# An antibody Fv against ribosomal protein L21e

The target is 50S ribosomal protein L21e. Every structure and every binding effect described here is a computed estimate, not a measurement, and would need experimental confirmation.

Target sequence: MIGLSRLIKEYEVGEKVAIKIDPSVHKRRPHRRYQGKIGTIVEKRGRAYVVEISVGRRKVRKIICGREHIRGVS

Starting binder, an antibody Fv numbered sequentially along each chain: VH: EVKLEESGGGLVQPGGSMKLSCAASGFNMTDYTFDWVRQSPEKGLEWVAEIRSKKRGGAIHYAESVKGRFTVSRDDSKSSVYLQMNSLRAEDTGIYYCSGGKFLYWGQGTLVTVSA VL: QVVLTQSPGIMSASPGEKVTITCSASSSVKEIYWFQQKPGTSPKLWIYSTSMLRSGVPARFRGSGSGTSYSLTISRMEAEDAATYYCQQDDSYPITFGGGTKLEIK

Predicted complex (target, then binder):
Amino acid sequence: MIGLSRLIKEYEVGEKVAIKIDPSVHKRRPHRRYQGKIGTIVEKRGRAYVVEISVGRRKVRKIICGREHIRGVS
Amino acid sequence: EVKLEESGGGLVQPGGSMKLSCAASGFNMTDYTFDWVRQSPEKGLEWVAEIRSKKRGGAIHYAESVKGRFTVSRDDSKSSVYLQMNSLRAEDTGIYYCSGGKFLYWGQGTLVTVSA
Amino acid sequence: QVVLTQSPGIMSASPGEKVTITCSASSSVKEIYWFQQKPGTSPKLWIYSTSMLRSGVPARFRGSGSGTSYSLTISRMEAEDAATYYCQQDDSYPITFGGGTKLEIK
């Protein structure tokens, strides 16, 4: 808990992010099948981000992630 | 549900000024960058200005064609974005859109006509 | 500034035909975004990051490309796909759009 200030990284809607699940955090944890997927934040719901990802070539899913489970891509 | 609504367009003479407003209802403004984009039959879609959120440094950028004449601003407490347009020219005529979230959300636009 | 040149400017396609719209950049960019616009409406973000379909976009759409050469493909044209399509880059300022491709149904 001491490192919470390092975990309050915030993102804008529209940012490109990667799913990187933090094994020490259970809240707002995406399904492990999405580990490493790249997506775009399309909405922020409270403390959670709605990330839109491609699954396969033509399918899209919206997943809900806490900030602890995403990282910026650039 | 989020919604963007532009207002303030109309007819103005060359050299005149006009201020556009964009009401961003349902937005937590600190999560969003906003852009102004205009559209005309001759030029198609043309990016005009960007204003980033405070948490991303509040950076502002302009298209070269409007730099020095247009000023973008935002008032997060009023959920609003503005475009002050000065020294207007005929080539500024078009529909002006407010866009949020790196072009994920768009308003319906407001028409600006610059004509003698 | 990065100039985006779309080709063709206008085209028609019959239902079921494959459609390809191209977007050429004057210098290399990391990715391209595509917008769909129908008359009387604002543009809609259609494909982001070159190949990622926005939610609600039919699976018959595909985006591809890299560097200076990008394309939007519709595997089987449908009447509802008639619209103007714009490419965009935001890799460098100023942000720029292509001139648009008006796609009509035959």

## 1. VH Arg56Gly + VH Tyr105Phe

If you make VH Arg56Gly + VH Tyr105Phe in the starting binder, which is the first template, predicted binding to the target goes down sharply. In the template, Arg56 of CDR-H2 lies against target Glu12 and forms a salt bridge with target Glu15. Tyr105 of CDR-H3 uses its side chain to hydrogen-bond to the backbone of target Val42. The model finds no reliable pose for the double mutant. Glycine has no side chain to replace the arginine, and phenylalanine lacks tyrosine's hydroxyl, so both losses may contribute. The template stays as it was.

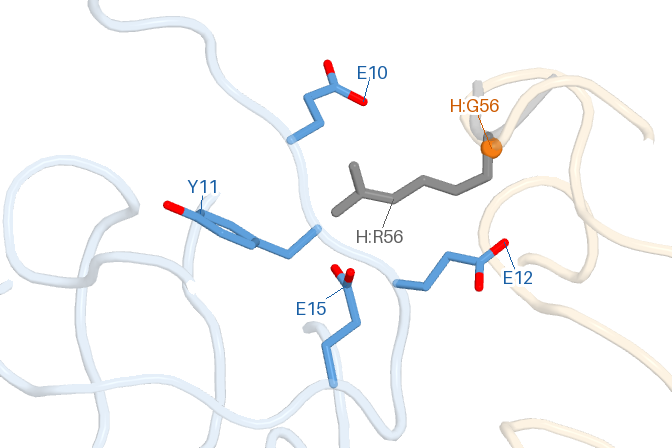
VH Arg56Gly laid onto the template's pose, near target Glu10, Tyr11, Glu12 and Glu15, with the old side chain in gray, the new one in orange and the target in blue. In every panel, a dashed line is a polar contact in that particular model; the description keeps to bonds found in a majority of the models.

## 2. VH Lys55Ser + VH Lys102Asn

Introducing VH Lys55Ser + VH Lys102Asn into the binder decreases its predicted affinity for the target. Lys55, in CDR-H2, packs against target Glu10 and pairs with its charge, although target Lys44 is an unfavorable positive neighbor. Ser55 makes only glancing contact with target Glu10 and Glu12. In CDR-H3, Asn102 gives up packing on target Gly14 but gains hydrogen bonds to target Glu12 and to the backbone of target Val13. Those gains apparently don't compensate for the short, uncharged serine. The template is kept.

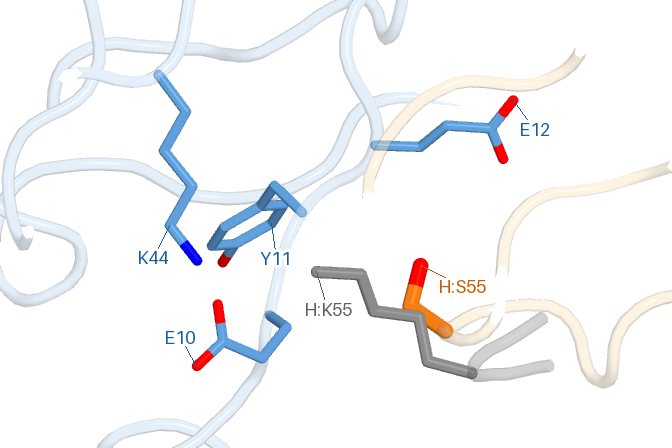
VH Lys55Ser beside target Glu10, Tyr11, Glu12 and Lys44.

## 3. VH Leu104Met + VL Ser55Arg

VH Leu104Met + VL Ser55Arg weakens predicted binding to the target. Met104, in CDR-H3, still packs on target Val42, much as Leu104 does. The larger change is in CDR-L2, where the backbone of Ser55 hydrogen-bonds to target Glu52. Arg55 loses that bond and lies along target Lys62 instead. Two positive charges side by side are a likely cost, though the pair was tested together. The mutations are not carried forward.

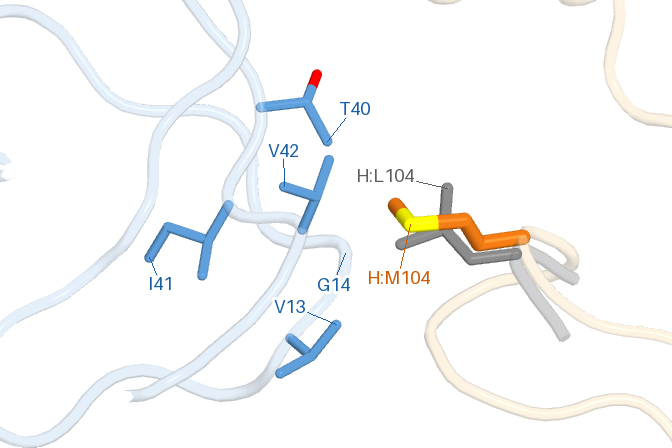
VH Leu104Met beside target Val13, Gly14, Thr40, Ile41 and Val42.

## 4. VH Ser53Tyr + VH Lys102His

The predicted effect of VH Ser53Tyr + VH Lys102His on binding is strongly unfavorable. Ser53, in CDR-H2, hydrogen-bonds to target Glu12 through both its backbone and its side chain, while Lys102 of CDR-H3 packs on target Gly14. With both residues replaced, no dependable pose emerges, so there are no new contacts to read. Tyrosine is much bulkier than serine, and crowding near Glu12 is one possible reason. The template is unchanged.

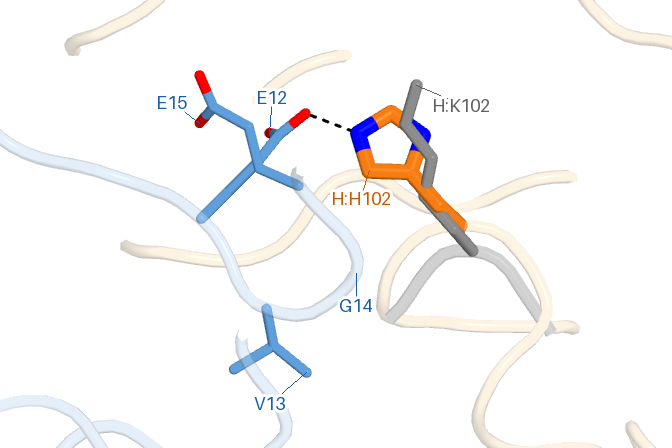
VH Lys102His beside target Glu12, Val13, Gly14 and Glu15.

## 5. VL Tyr48Ile + VL Arg54Val

The sequence containing VL Tyr48Ile + VL Arg54Val is predicted to bind the target much more loosely. Tyr48 is a framework residue that packs on target Thr40 and Glu52 and hydrogen-bonds to Glu52. Arg54, in CDR-L2, only grazes Glu52. The model can't place the double mutant with confidence. Isoleucine and valine have side chains that can neither hydrogen-bond nor pair with a charge, which probably suits this polar patch poorly. The template remains in place.

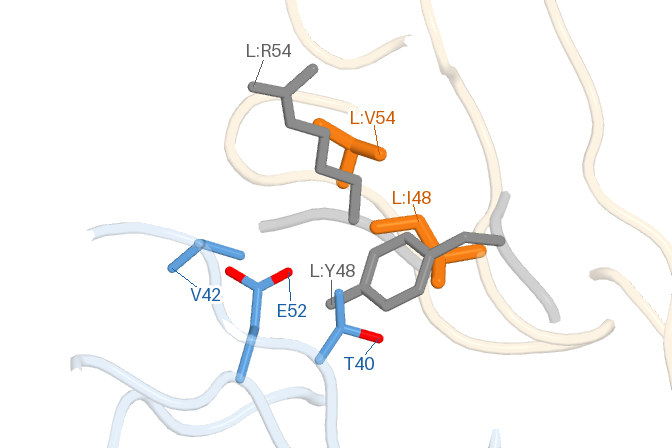
VL Tyr48Ile and VL Arg54Val beside target Thr40, Val42 and Glu52.

## 6. VL Met52Asp + VL Arg54Lys

If you make VL Met52Asp + VL Arg54Lys in this binder, predicted binding to the target stays about where it is. Both positions are in CDR-L2. Met52 lightly touches target Ile38, Gly39, Glu52 and Ser54, whereas Asp52 settles against Ser54. Lys54, like the arginine before it, only skims Glu52. Lysine keeps the positive charge, and neither original side chain has much contact to lose, which may be why little changes. With no gain, the template is retained.

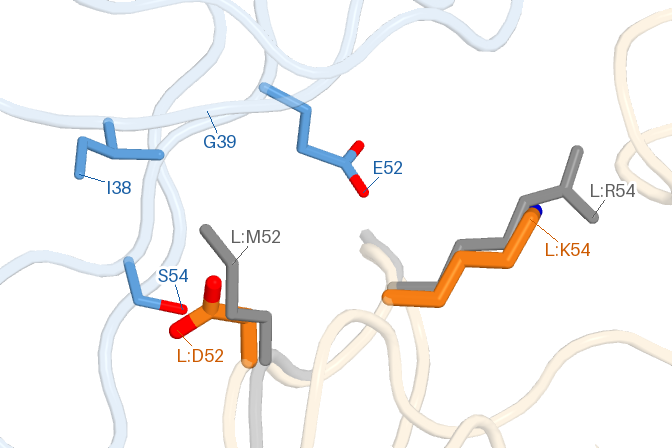
VL Met52Asp and VL Arg54Lys beside target Ile38, Gly39, Glu52 and Ser54.

## 7. VH Thr33Asp + VH Tyr105Arg

Introducing VH Thr33Asp + VH Tyr105Arg into the binder greatly decreases its predicted affinity for the target. Thr33, in CDR-H1, hydrogen-bonds to target Glu12, and the side chain of Tyr105 hydrogen-bonds to the backbone of target Val42. The mutant has no trustworthy pose. Asp33 would bring a negative charge toward the negative Glu12, a plausible source of repulsion, but the share due to Arg105 can't be separated. The template stands.

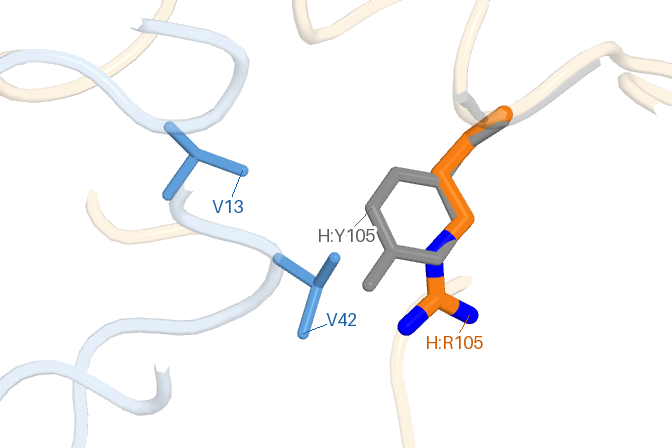
VH Tyr105Arg laid onto the template's pose, near target Val13 and Val42.

## 8. VH Ser53Asn + VH Leu104Phe

VH Ser53Asn + VH Leu104Phe greatly weakens predicted binding to the target. Ser53 again starts with its backbone and side-chain hydrogen bonds to target Glu12, and Leu104 with its packing on target Val42. The model doesn't hold the mutant in any convincing pose. Both new side chains are larger than the ones they replace, so poor fit is possible, but no contacts are available to confirm it. Neither mutation is kept.

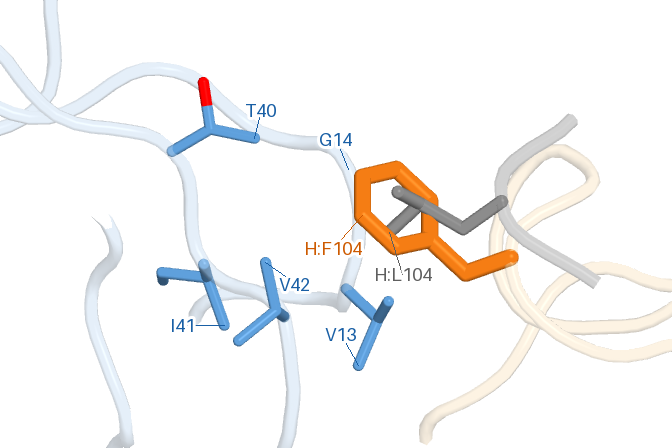
VH Leu104Phe beside target Val13, Gly14, Thr40, Ile41 and Val42.

## 9. VH Lys55Ile + VL Ser55Tyr

The predicted effect of VH Lys55Ile + VL Ser55Tyr on binding is favorable, and both mutations enter the template. Ile55 gives up the salt bridge with target Glu10 but packs across target Glu10, Tyr11 and Glu12, and no longer sets a positive charge near target Lys44. VL Tyr55 keeps the backbone hydrogen bond to target Glu52 and adds packing on Glu52, Val60 and Lys62. Nearby, VL Arg54 gains a salt bridge with Glu52, while VH Ser53 loses its backbone hydrogen bond to Glu12. The added packing surface probably helps, though the two contributions aren't separated.

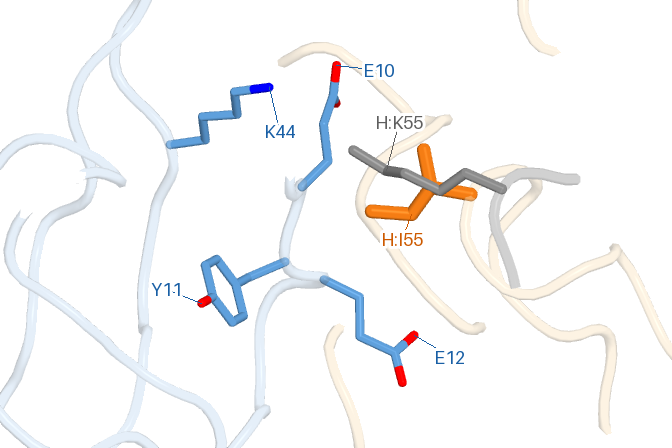
VH Lys55Ile beside target Glu10, Tyr11, Glu12 and Lys44.

## 10. VH Arg56Lys + VL Ser49Tyr

The sequence containing VH Arg56Lys + VL Ser49Tyr is predicted to bind the target more tightly, and it becomes the new template. Lys56 retains the packing on target Glu12 and the salt bridge with target Glu15, but loses arginine's hydrogen bond to the backbone of target Glu10. In CDR-L2, Ser49 merely brushes target Lys16; Tyr49 packs on it and hydrogen-bonds to target Thr40. VL Met52 also gains packing on target Glu52 and Ile53. The larger, aromatic Tyr49 is a reasonable source of the gain, but the pair was not split.

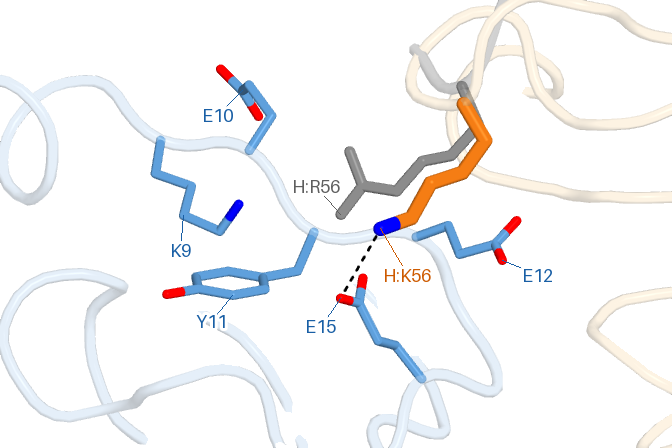
VH Arg56Lys beside target Lys9, Glu10, Tyr11, Glu12 and Glu15.

## 11. VH Leu104Phe + VL Leu53Phe

If you make VH Leu104Phe + VL Leu53Phe in this binder, predicted binding to the target goes down sharply. Yet Phe104 extends leucine's packing on target Val42 to Gly14 and Thr40, and Phe53, in CDR-L2, adds target Arg57 and Val60 to the original contact with Arg58. Elsewhere, VL Tyr49 exchanges its hydrogen bond to Thr40 for one to the backbone of Gly14, and VL Met52 loses its packing on Glu52 and Ile53. These contacts don't account for so large a drop. The template is not replaced.

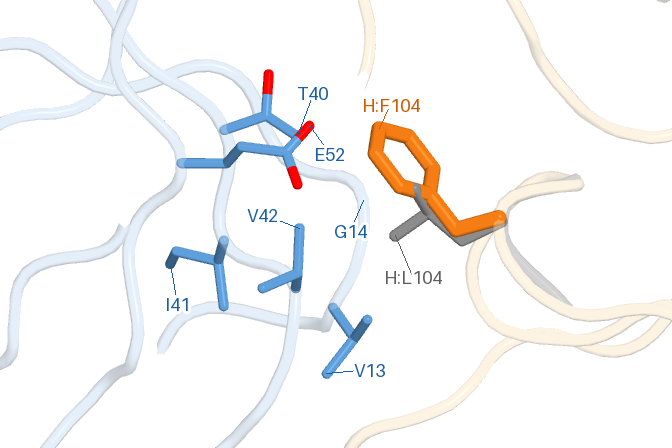
VH Leu104Phe beside target Val13, Gly14, Thr40, Ile41, Val42 and Glu52.

## 12. VH Thr33Asn + VH Gly101Leu

Introducing VH Thr33Asn + VH Gly101Leu into the binder greatly decreases its predicted affinity for the target. Thr33 holds a hydrogen bond to target Glu12, and Gly101, in CDR-H3, sits lightly against target Val13 and Gly14. No reliable pose is found for the mutant. Leucine adds bulk where glycine has none, so a clash is possible, but the effect of Asn33 can't be told apart from it. The template carries on unaltered.

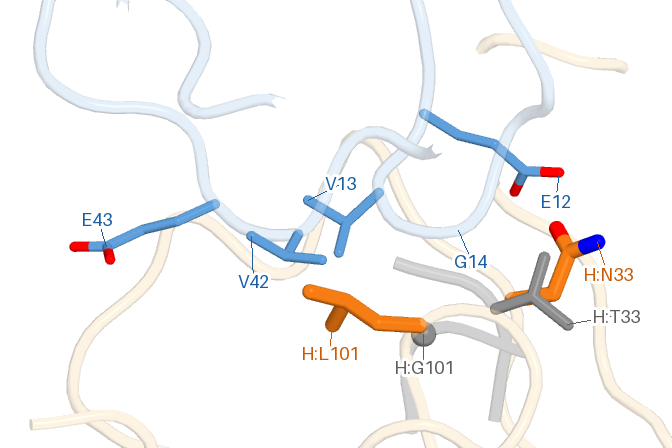
VH Thr33Asn and VH Gly101Leu laid onto the template's pose, near target Glu12, Val13, Gly14, Val42 and Glu43.

## 13. VH Arg52Leu + VL Tyr55His

VH Arg52Leu + VL Tyr55His weakens predicted binding to the target. VH Arg52, in CDR-H2, forms a salt bridge with target Glu12, and Leu52 finds no lasting contact with the target. VL His55 preserves tyrosine's backbone hydrogen bond to target Glu52 and its packing on Glu52, Val60 and Lys62. VL Tyr49 gains packing on Thr40, while VH Ser53 loses packing on Glu12. The lost charge pairing at Glu12 is the likelier cause. Both mutations are dropped.

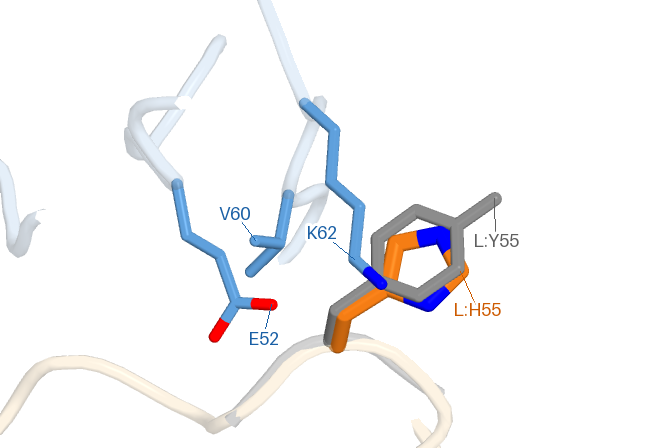
VL Tyr55His beside target Glu52, Val60 and Lys62.

## 14. VH Asp31Phe + VL Tyr48Asn

The predicted effect of VH Asp31Phe + VL Tyr48Asn on binding is favorable, and the template takes up both mutations. Asp31, in CDR-H1, has a salt bridge with target Lys44 but also sits near the like-charged Glu10. Phe31 packs on both and keeps the backbone-to-backbone hydrogen bond with target Val13. VL Asn48 loses tyrosine's packing on Thr40 and hydrogen bond to Glu52, but hydrogen-bonds to Thr40. VL Tyr49 now hydrogen-bonds to the backbones of target Gly14 and Lys16 instead of to Thr40. Removing the repulsion with Glu10 may help, though the pair shares the credit.

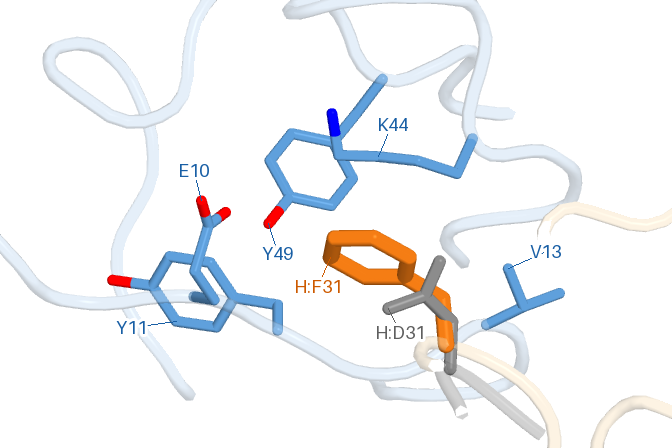
VH Asp31Phe beside target Glu10, Tyr11, Val13, Lys44 and Tyr49.

## 15. VH Ser53Met + VL Arg54His

The sequence containing VH Ser53Met + VL Arg54His is predicted to bind the target more loosely. Met53 packs on target Glu12 where serine hydrogen-bonds to it. VL His54 hydrogen-bonds to target Glu52, replacing arginine's packing and salt bridge. VH Lys102 gains a salt bridge with Glu12, but VH Lys56 loses its packing there, and VL Tyr55 loses its packing on Glu52. Histidine is usually mostly neutral, so weaker charge pairing with Glu52 may contribute. The template is left alone.

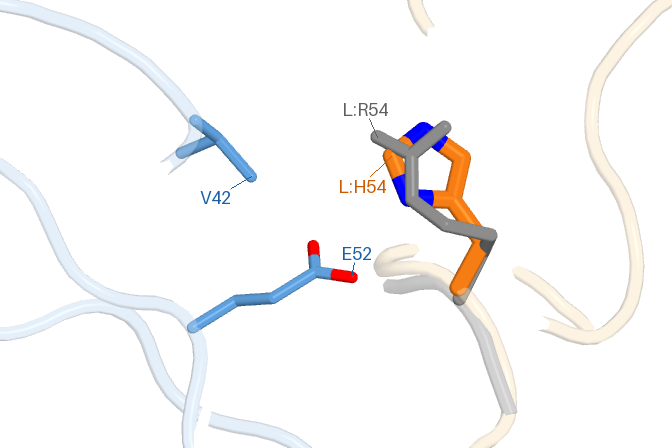
VL Arg54His beside target Val42 and Glu52.

## 16. VH Tyr32Gly + VH Leu104Ser

If you make VH Tyr32Gly + VH Leu104Ser in this binder, predicted binding to the target goes down sharply. Tyr32, in CDR-H1, packs on target Val13, and Leu104 packs on target Val42. Gly32 and Ser104 keep no stable contact with the target, the whole pose shifts, and VL Arg54 loses its packing on Glu52. Losing two hydrophobic contacts at once is a likely reason. The template survives this step too.

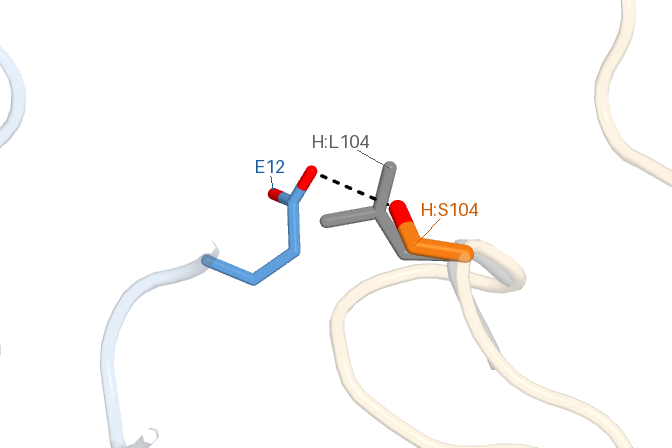
VH Leu104Ser, with the old binder laid onto the new pose, near target Glu12.

## The final design

The best design is the template from step 14. It carries VH Asp31Phe, Lys55Ile and Arg56Lys with VL Tyr48Asn, Ser49Tyr and Ser55Tyr, and is predicted to bind far more tightly than the starting binder.

Final binder: VH: EVKLEESGGGLVQPGGSMKLSCAASGFNMTFYTFDWVRQSPEKGLEWVAEIRSKIKGGAIHYAESVKGRFTVSRDDSKSSVYLQMNSLRAEDTGIYYCSGGKFLYWGQGTLVTVSA VL: QVVLTQSPGIMSASPGEKVTITCSASSSVKEIYWFQQKPGTSPKLWINYTSMLRYGVPARFRGSGSGTSYSLTISRMEAEDAATYYCQQDDSYPITFGGGTKLEIK

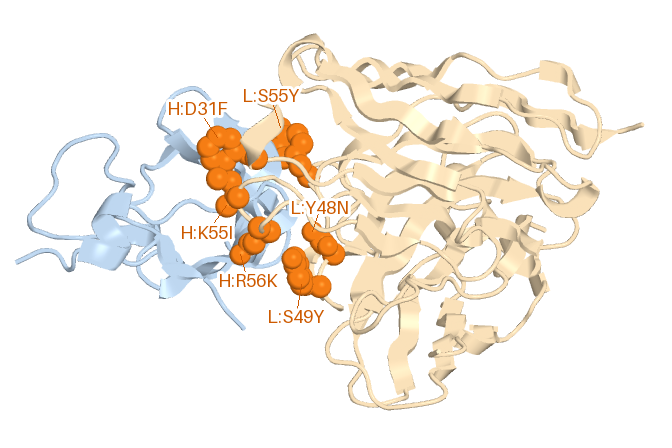
The whole final complex, with the target in pale blue, the binder in pale orange and the side chains that differ from the start as orange spheres.

## What this target wants from a binder

The predictions favor a binder that matches the target's acidic residues with positive or hydrogen-bonding side chains and covers the surface between them with well-fitted packing. On VH, position 56 favors a long positive side chain facing Glu12 and Glu15, and Arg52 appears useful against Glu12. Thr33 and Ser53 are best left alone, since every replacement tried comes with a loss, always alongside another mutation.

VH 31 and 55 tolerate losing their charges when a phenylalanine or isoleucine packs in their place; a small serine at 55 accompanies a loss. Tyr32 and Leu104 offer hydrophobic contact with Val13 and Val42, and Tyr105 a hydrogen bond to the backbone of Val42. No change at these three helps, though none was tested alone.

On VL, tyrosine looks well suited to 49, against Lys16, and to 55, against Glu52, Val60 and Lys62. Position 54 favors a positive charge facing Glu52, and 48 accepts a polar asparagine. The things to avoid are negative charge near Glu12, positive charge beside Lys62, and added bulk at VH 53, 101 or 104, with the caution that these warnings all come from paired mutations.